The binder covered a patch of helices, strands and loops on CcmA, the ATP-binding protein of a heme ABC exporter, here from Bacillales. The middle of this patch was greasy, with several aromatic side chains and small alanines, and charged and polar residues were scattered around it. The complexes were predicted structures and the rankings of binding were computed from them, so nothing below was measured.

Target sequence: MIVARKLTKQADDKFILRGIDLEINKGETVAILGPNGAGKSTLLKVLATLIKPTSGLVSIKGLEMKKSQHEIRKLLGYLPHSSFLYDHFTPLENLVFYGAAYGMDHIEEKAVSLISSVGLSFFLNEPVKNFSRGMVQRVAIARAIIHDPEVLLLDEPHTGLDQGAADTLNSVILTMKEKGTTTLMVTHDFKQAAEICERAVVIKNGKLIANFCLNGKDVNFLHSKYTELVEGGAS

Starting binder sequence: DERRRRFIKRFLEKVKEMLKEELEKMSDEEKRRKFKKLVKKLEKLIKSADDLDPIDIVFELQVIMEELNELR

Co-folded model of the target and the binder:
Amino acid sequence: MIVARKLTKQADDKFILRGIDLEINKGETVAILGPNGAGKSTLLKVLATLIKPTSGLVSIKGLEMKKSQHEIRKLLGYLPHSSFLYDHFTPLENLVFYGAAYGMDHIEEKAVSLISSVGLSFFLNEPVKNFSRGMVQRVAIARAIIHDPEVLLLDEPHTGLDQGAADTLNSVILTMKEKGTTTLMVTHDFKQAAEICERAVVIKNGKLIANFCLNGKDVNFLHSKYTELVEGGAS
Amino acid sequence: DERRRRFIKRFLEKVKEMLKEELEKMSDEEKRRKFKKLVKKLEKLIKSADDLDPIDIVFELQVIMEELNELR
């Protein structure tokens, strides 16, 4: 589903991605782990078509990004690190805008249903300027999935959430997985990664240094494995 | 279609007006200058809206909004 080969990205005079080789299979939920500054968000933004790679190849569903950016964008749901909503717009207005852009039928009915499913029925027509971070994140994930994407790209989606908002987000991710959605999640939250992801990749200094299975493993395994890979090499 | 494009353009115009109001409240000259460049990018996007697929408009708006968030 997602393939990157020798992917590089330079910002200013420094390479942020230094030759990423990555393969994500259809229907997988995969965690991208690594220290801050390792290139995780940069990789995700390249895959989301928000920034251009410096070199290398990227394909999504067999579509080459250089030739088929528009077609790839039809397949993508993207949740940015800072889920900034437009302050004077309501949850409904945010979702209807996205639904209209994707040419959806029955946009308003679908948006209302989705806002209700993330627990915000009573705030449907309230401007988001005074929403808590958890409420903003509920709207942002609903907006990212309204068009039923085949690929869901999540940048630190659990950061700053209380348990209720985190549980809601995980429920959405698992529901999308049941529909066959391929999900790639940048995170430093090992508990959430162990709970919902079946595989992890680790990036350090712009390179993929590990790829391993999480099925049947708990957060202690993940924490120990990560520490060994990222910190144990410092001998 | 034409209705969808008009709706999208009105939405973009509302975003632009919100950002212009925020710009008028800024006092940091370097941030203000960078913010003004991003507002101009949004104006260019609005002018191009009839020539772009609405999905591409969403992604280009996301690029602009991410750059604006870095200035805040």

The binder was a small helical protein that met the target with its first and third helices. On helix 1, Phe7, Ile8, Phe11 and Val15 lay against the target's Phe97, Phe89 and neighbors, with Arg4 near Ala100 and Gly103. On helix 3, Val58, Phe59, Leu61 and Met65 gave greasy contacts, while Asp56 and Glu60 paired with the target's Arg73 and Glu66 with its Lys45.

When we introduced Arg4Lys, Met18Ile and Ile55Val together, what we saw was tighter predicted binding, and this mutant became the parent sequence. Arg4 had touched Ala100 and Gly103. Lys4 kept both, reached Ile107, formed a salt bridge with Asp105 and hydrogen-bonded to the backbone of Gly103 and Met104. Ile18 kept His88 and Phe89 but lost Tyr86, and Val55 held the contacts of Ile55 with Arg73, Lys74 and Tyr102. The new charge pair at Lys4 probably helped, though the three mutations were not separated.

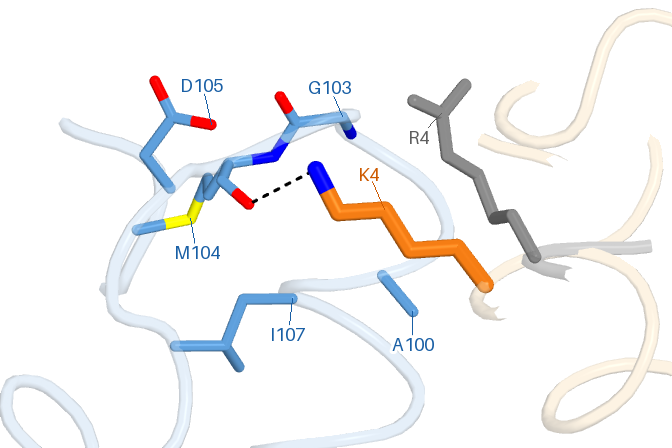
Arg4Lys on the binder, with the old side chain gray, the new one orange and target residues Ala100, Gly103, Met104, Asp105 and Ile107 blue. Here and below, any dashes link polar atoms that lie close in one sampled model; only those that persist from model to model count as bonds in the text.

Lys4Gly, Ile8Glu and Val63Glu, applied to this binder, yielded a predicted looser binder of the target, so the parent sequence stayed. Gly4 kept only a faint touch on Ala100 and lost the bonds of Lys4. Glu8 held on to Phe97 but let go of Ala100 and Ala101, and Glu63 all but lost Leu50, which Val63 had covered. A likely reason is that the two glutamates brought charge to greasy spots.

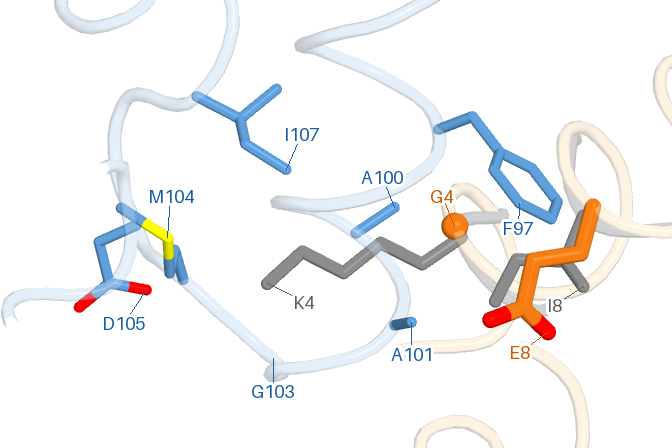
Lys4Gly and Ile8Glu on the binder, near target residues Phe97, Ala100, Ala101, Gly103, Met104, Asp105 and Ile107.

So, the Lys14Pro, Ile18Thr and Glu60Gln mutant versus the parent sequence: the mutant was predicted to bind weaker, and it was dropped. Lys14 had rested on Phe89, whereas Pro14 touched nothing steadily. Thr18 lost Phe89 and only grazed His88, and Gln60 lost the salt bridge to Arg73. Lys4 also gave up its bonds to the backbone of Gly103 and Met104. Proline fits poorly inside a helix, which may have contributed.

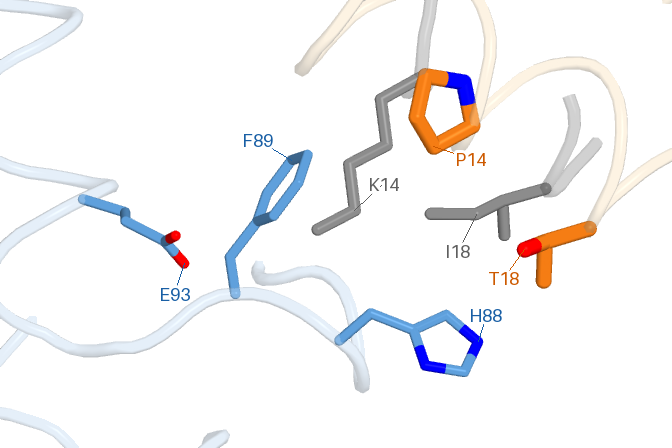
Lys14Pro and Ile18Thr on the binder, near target residues His88, Phe89 and Glu93.

Predicted binding with Val55Asp, Asp56Leu and Phe59His worsened by a wide margin, and the parent sequence was kept. Asp55 lost Arg73, Lys74 and Tyr102, gaining a hydrogen bond to His70 and a backbone-to-backbone one with Ala101. Leu56 lost the hydrogen bond to His70 and the salt bridge to Arg73. His59 kept Arg73, swapped Leu76 for Thr49 and Leu50, and hydrogen-bonded to the backbone of Thr49. Uncharged Leu56 could not pair with Arg73, which may be part of the cause.

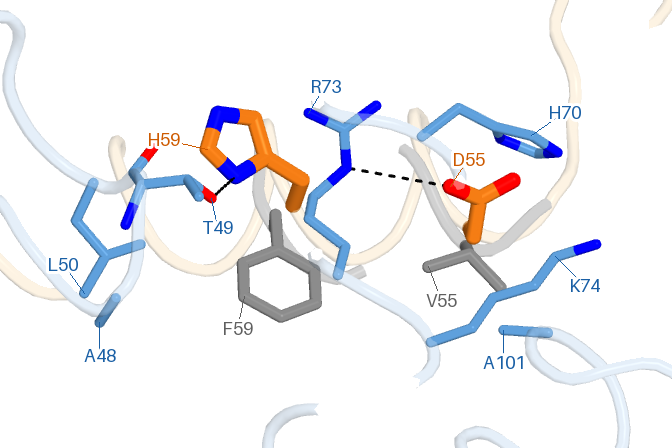
Val55Asp and Phe59His on the binder, near target residues Ala48, Thr49, Leu50, His70, Arg73, Lys74 and Ala101.

With Phe11Lys, Asp53Thr and Arg72Val engineered into this binder, the target was expected to find it a looser partner, so the mutations were not carried forward. Lys11 kept Phe89 and Phe97 and gained a salt bridge to Glu93, but lost Tyr86. Thr53 kept its hydrogen bond to His70 without the salt bridge Asp53 had made to Lys74. Val72 only brushed Phe84, where Arg72 had touched nothing steadily. Position 11 faced aromatic rings, and a charged lysine probably suited them less well than phenylalanine.

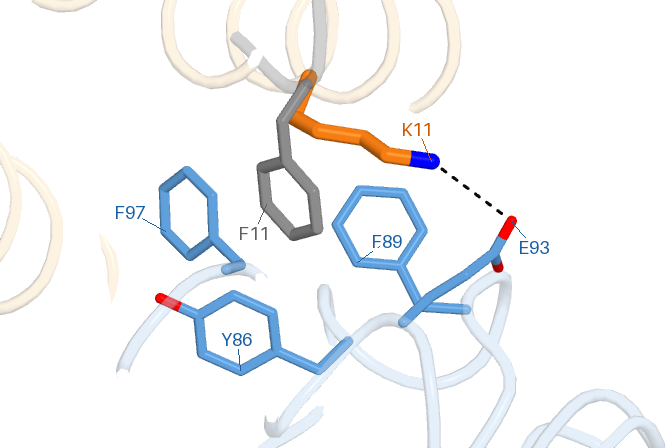
Phe11Lys on the binder, near target residues Tyr86, Phe89, Glu93 and Phe97.

When we introduced Phe7Tyr, Phe59Lys, Leu61Ala and Glu66Arg, what we saw was much looser predicted binding, and the parent sequence stood. In the parent, Phe7 lay on Val96 and Phe97, Phe59 on Arg73 and Leu76, and Leu61 on Tyr86 and Phe97, while Glu66 paired with Lys45. The mutant could not be placed on the target reliably, so its new contacts cannot be read. Arg66 would have set like charges near each other at Lys45, one plausible problem among four mutations.

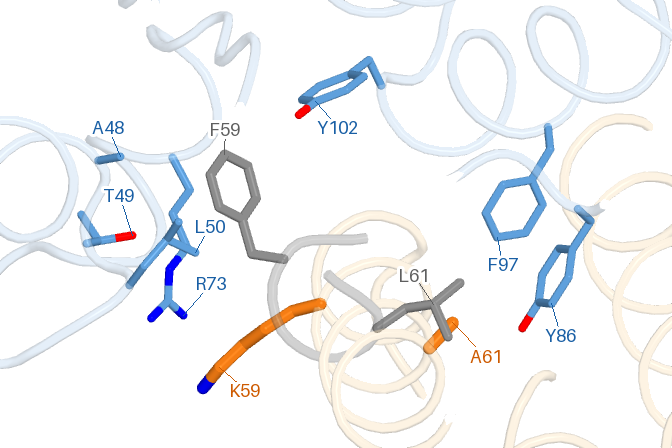
Phe59Lys and Leu61Ala on the binder, near target residues Ala48, Thr49, Leu50, Arg73, Tyr86, Phe97 and Tyr102.

Phe11Trp and Asp56Leu, applied to this binder, yielded a far looser predicted binder of the target, and neither was kept. Trp11 held the same neighbors as Phe11: Tyr86, Phe89 and Phe97. Leu56 lay against Arg73 but lost the salt bridge to it and the hydrogen bond to His70. Lys4 also lost Ala100 and Ile107. The missing negative charge at position 56 is the likelier cause, though the larger ring at position 11 was not tested alone.

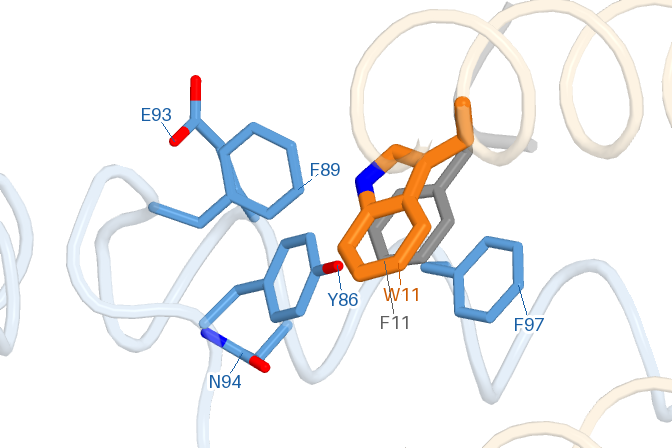
Phe11Trp on the binder, near target residues Tyr86, Phe89, Glu93, Asn94 and Phe97.

So, the Val58Leu and Gln62Ile mutant versus the parent sequence: the mutant was predicted to bind tighter, and it became the new parent. Val58 had covered Phe97 and Tyr98, and Leu58 added Ala101 and Tyr102. Ile62 kept the contacts of Gln62 with Leu50 and Tyr78. Both changes put more greasy surface against a greasy area, which probably helped, but their shares are unknown.

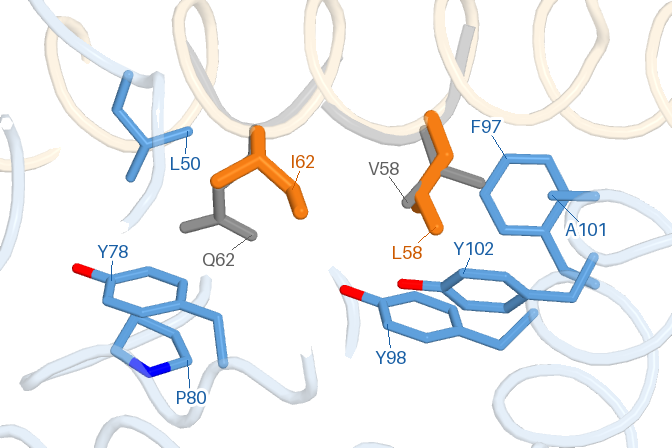
Val58Leu and Gln62Ile on the binder, near target residues Leu50, Tyr78, Pro80, Phe97, Tyr98, Ala101 and Tyr102.

Predicted binding with Phe7His and Ile62Tyr worsened, and the parent sequence was retained. His7 only skimmed Val96 and Ala100, where Phe7 had sat firmly on Val96 and Phe97. Tyr62 kept Leu50 and Tyr78, added Pro80 and Tyr98, and hydrogen-bonded to Tyr98 and to the backbone of Tyr78. Those gains do not explain the result. The weaker hold of the more polar His7 might.

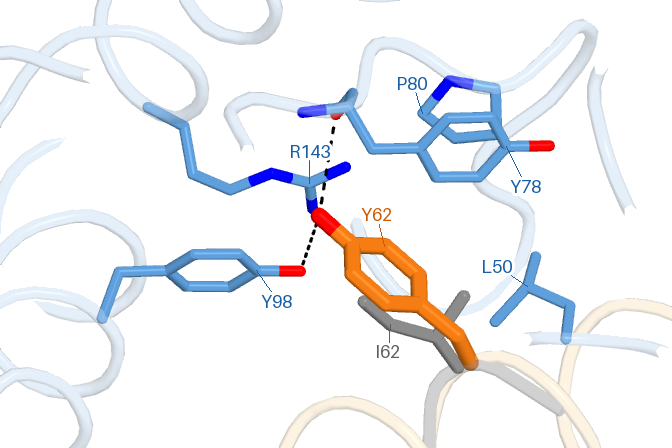
Ile62Tyr on the binder, near target residues Leu50, Tyr78, Pro80 and Tyr98.

With Phe11Tyr, Lys14His, Asp56Gln and Ile62Val engineered into this binder, the target was expected to find it a looser partner, and the parent sequence remained. Tyr11 kept Phe89 and Phe97 and gained a hydrogen bond to Asn94. His14 kept Phe89 but lost the salt bridge to Glu93. Gln56 still touched His70, with a hydrogen bond to Arg73 in place of a salt bridge, and Val62 kept Leu50 and Tyr78. The loss of two charge pairs is a reasonable suspect.

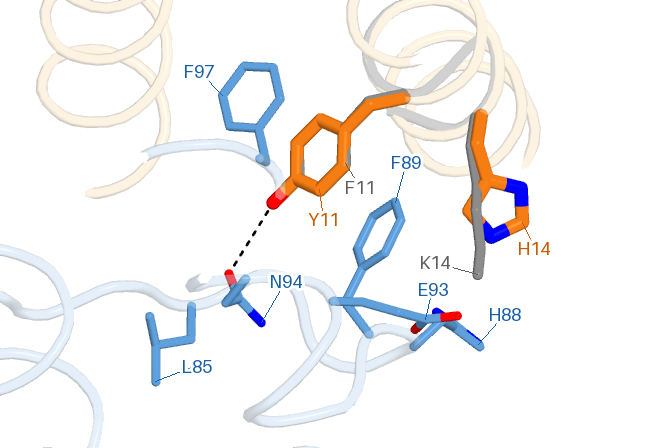
Phe11Tyr and Lys14His on the binder, near target residues Leu85, His88, Phe89, Glu93, Asn94 and Phe97.

When we introduced Lys14Arg, Asp53Ala, Leu68Met and Asn69Asp, what we saw was steady predicted binding, and the parent sequence was left unchanged. Arg14 kept both the contact with Phe89 and the salt bridge to Glu93, as expected from its matching positive charge. Ala53 lost the hydrogen bond to His70 and barely met it. Position 68 had no steady contact before or after, and Asp69 added Ser82 to the Phe84 contact of Asn69.

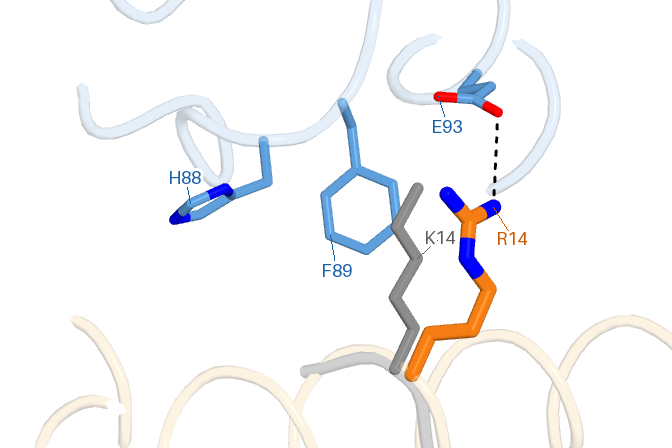
Lys14Arg on the binder, near target residues His88, Phe89 and Glu93, with Asp53Ala, Leu68Met and Asn69Asp also present.

Glu2His, Leu12Met and Asn69His, applied to this binder, yielded a predicted binder equivalent to the parent sequence, which was not replaced. Position 2 made no steady contact with either residue, and Met12 touched Phe97 as lightly as Leu12 had. His69 gave up Phe84 for Ser82, to which it hydrogen-bonded. These modest changes fit a level result.

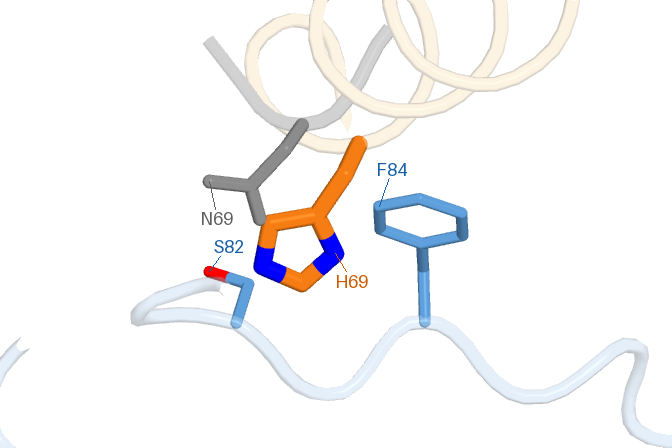
Asn69His on the binder, near target residues Ser82 and Phe84.

So, the Phe7Val, Lys14Arg, Pro54Lys and Asn69His mutant versus the parent sequence: the mutant was predicted to bind tighter, and it became the parent. Val7 exchanged Val96 and Phe97 for Ala100, and the neighboring Ile8 gained Ala101. Arg14 again held Phe89 and Glu93, Lys54 kept the contact of Pro54 with Ala101, and His69 again bonded to Ser82. Arg14 and His69 had each been in a mutant that ranked level, so Phe7Val or Pro54Lys may have mattered more, but the contacts do not settle it.

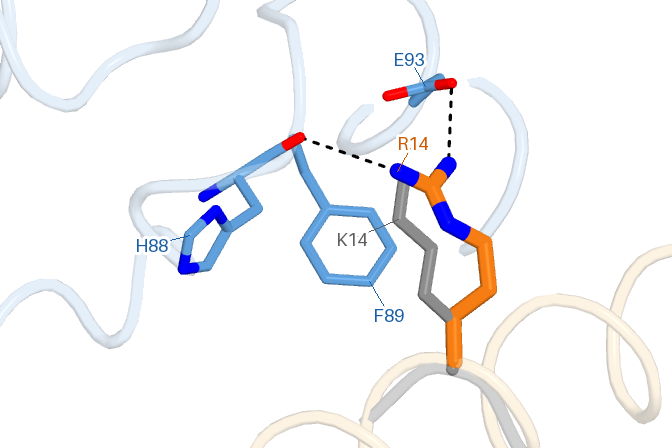
Lys14Arg on the binder, near target residues His88, Phe89 and Glu93, with Phe7Val, Pro54Lys and Asn69His also present.

Predicted binding with Lys4Trp, Ile8Val and Met65Leu worsened greatly, and the parent sequence was kept. Trp4 held only Ala100, losing Gly103, Ile107, the salt bridge to Asp105 and the backbone hydrogen bonds. Val8 kept Phe97 and Ala100 but not Ala101, and Leu65 kept Phe84 while trading Tyr86 for Leu85. Tryptophan has no charge to offer Asp105, which probably counted against it.

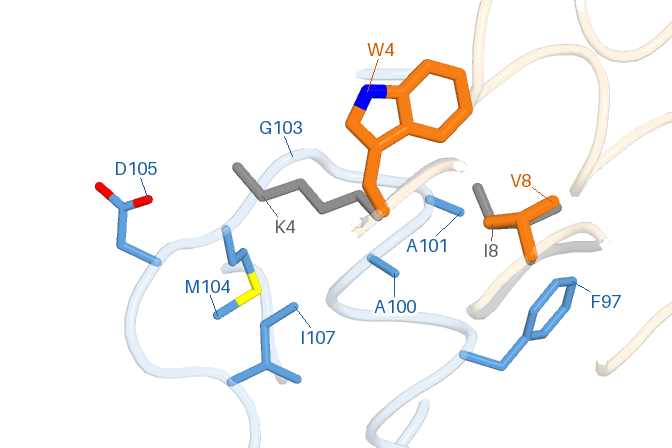
Lys4Trp and Ile8Val on the binder, near target residues Phe97, Ala100, Ala101, Gly103, Met104, Asp105 and Ile107.

With Phe11Met, Ile62Lys and Glu66Trp engineered into this binder, the target was expected to find it a looser partner, and the mutations were set aside. Met11 kept Phe89 and Phe97 and touched Glu93. Lys62 kept Leu50 but gave up Tyr78 and Phe84 for Tyr98. Trp66 lay on Lys45, Ile51 and Phe84, without the salt bridge to Lys45 or the hydrogen bond to Tyr78 that Glu66 had made. Losing that charge pair probably hurt.

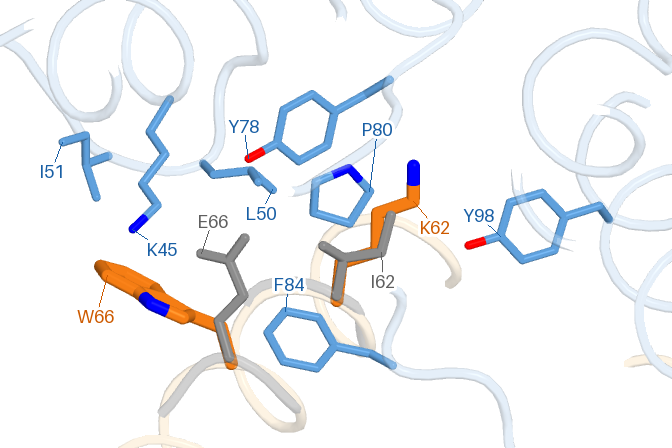
Ile62Lys and Glu66Trp on the binder, near target residues Lys45, Leu50, Ile51, Tyr78, Pro80, Phe84 and Tyr98.

The best design of the run was therefore the Phe7Val, Lys14Arg, Pro54Lys and Asn69His mutant, which also carried Arg4Lys, Met18Ile, Ile55Val, Val58Leu and Gln62Ile. It was predicted to bind far tighter than the starting binder.

Final binder sequence: DERKRRVIKRFLERVKEILKEELEKMSDEEKRRKFKKLVKKLEKLIKSADDLDKVDILFELIVIMEELHELR

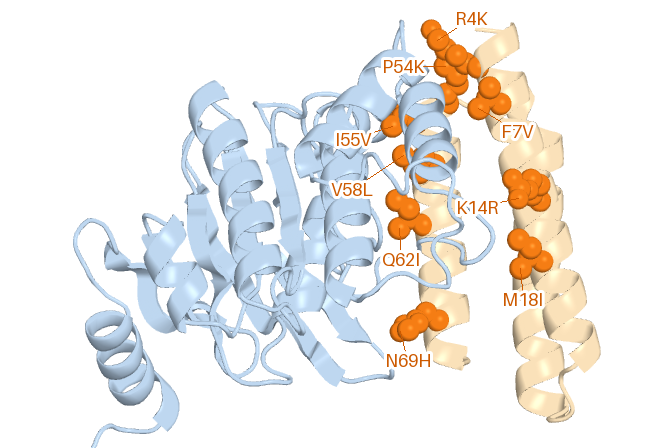
The whole final complex, with the target pale blue, the binder pale orange and the side chains that differ from the start as orange spheres.

The predictions favored a binder with a greasy core and charges placed to match the target's own. On helix 1, they favored lysine at position 4, by Asp105 and the backbone of Gly103 and Met104; glycine and tryptophan there both came in losing sets. Positions 8 and 18 did best with isoleucine. Position 11 is best left as phenylalanine, since lysine, tryptophan, tyrosine and methionine all appeared in weaker mutants, though never alone. Position 14 wants a long positive side chain facing Phe89 and Glu93, and lysine or arginine served. Position 7 is less clear: valine came with a gain, histidine and tyrosine with losses.

On helix 3, leucine at position 58 and isoleucine at 62 suited the greasy surface around Phe97, Tyr98, Leu50 and Tyr78. Aspartate at position 56 and glutamate at 60 and 66 matched Arg73 and Lys45, and every mutant that replaced one of them ranked lower, always in company with other mutations. Position 69 was tolerant. What to avoid, on this evidence, is charge at the greasy positions 8 and 63, proline within helix 1, and loss of the acidic residues facing Arg73 and Lys45. New contacts alone were a poor guide, as Tyr62 showed.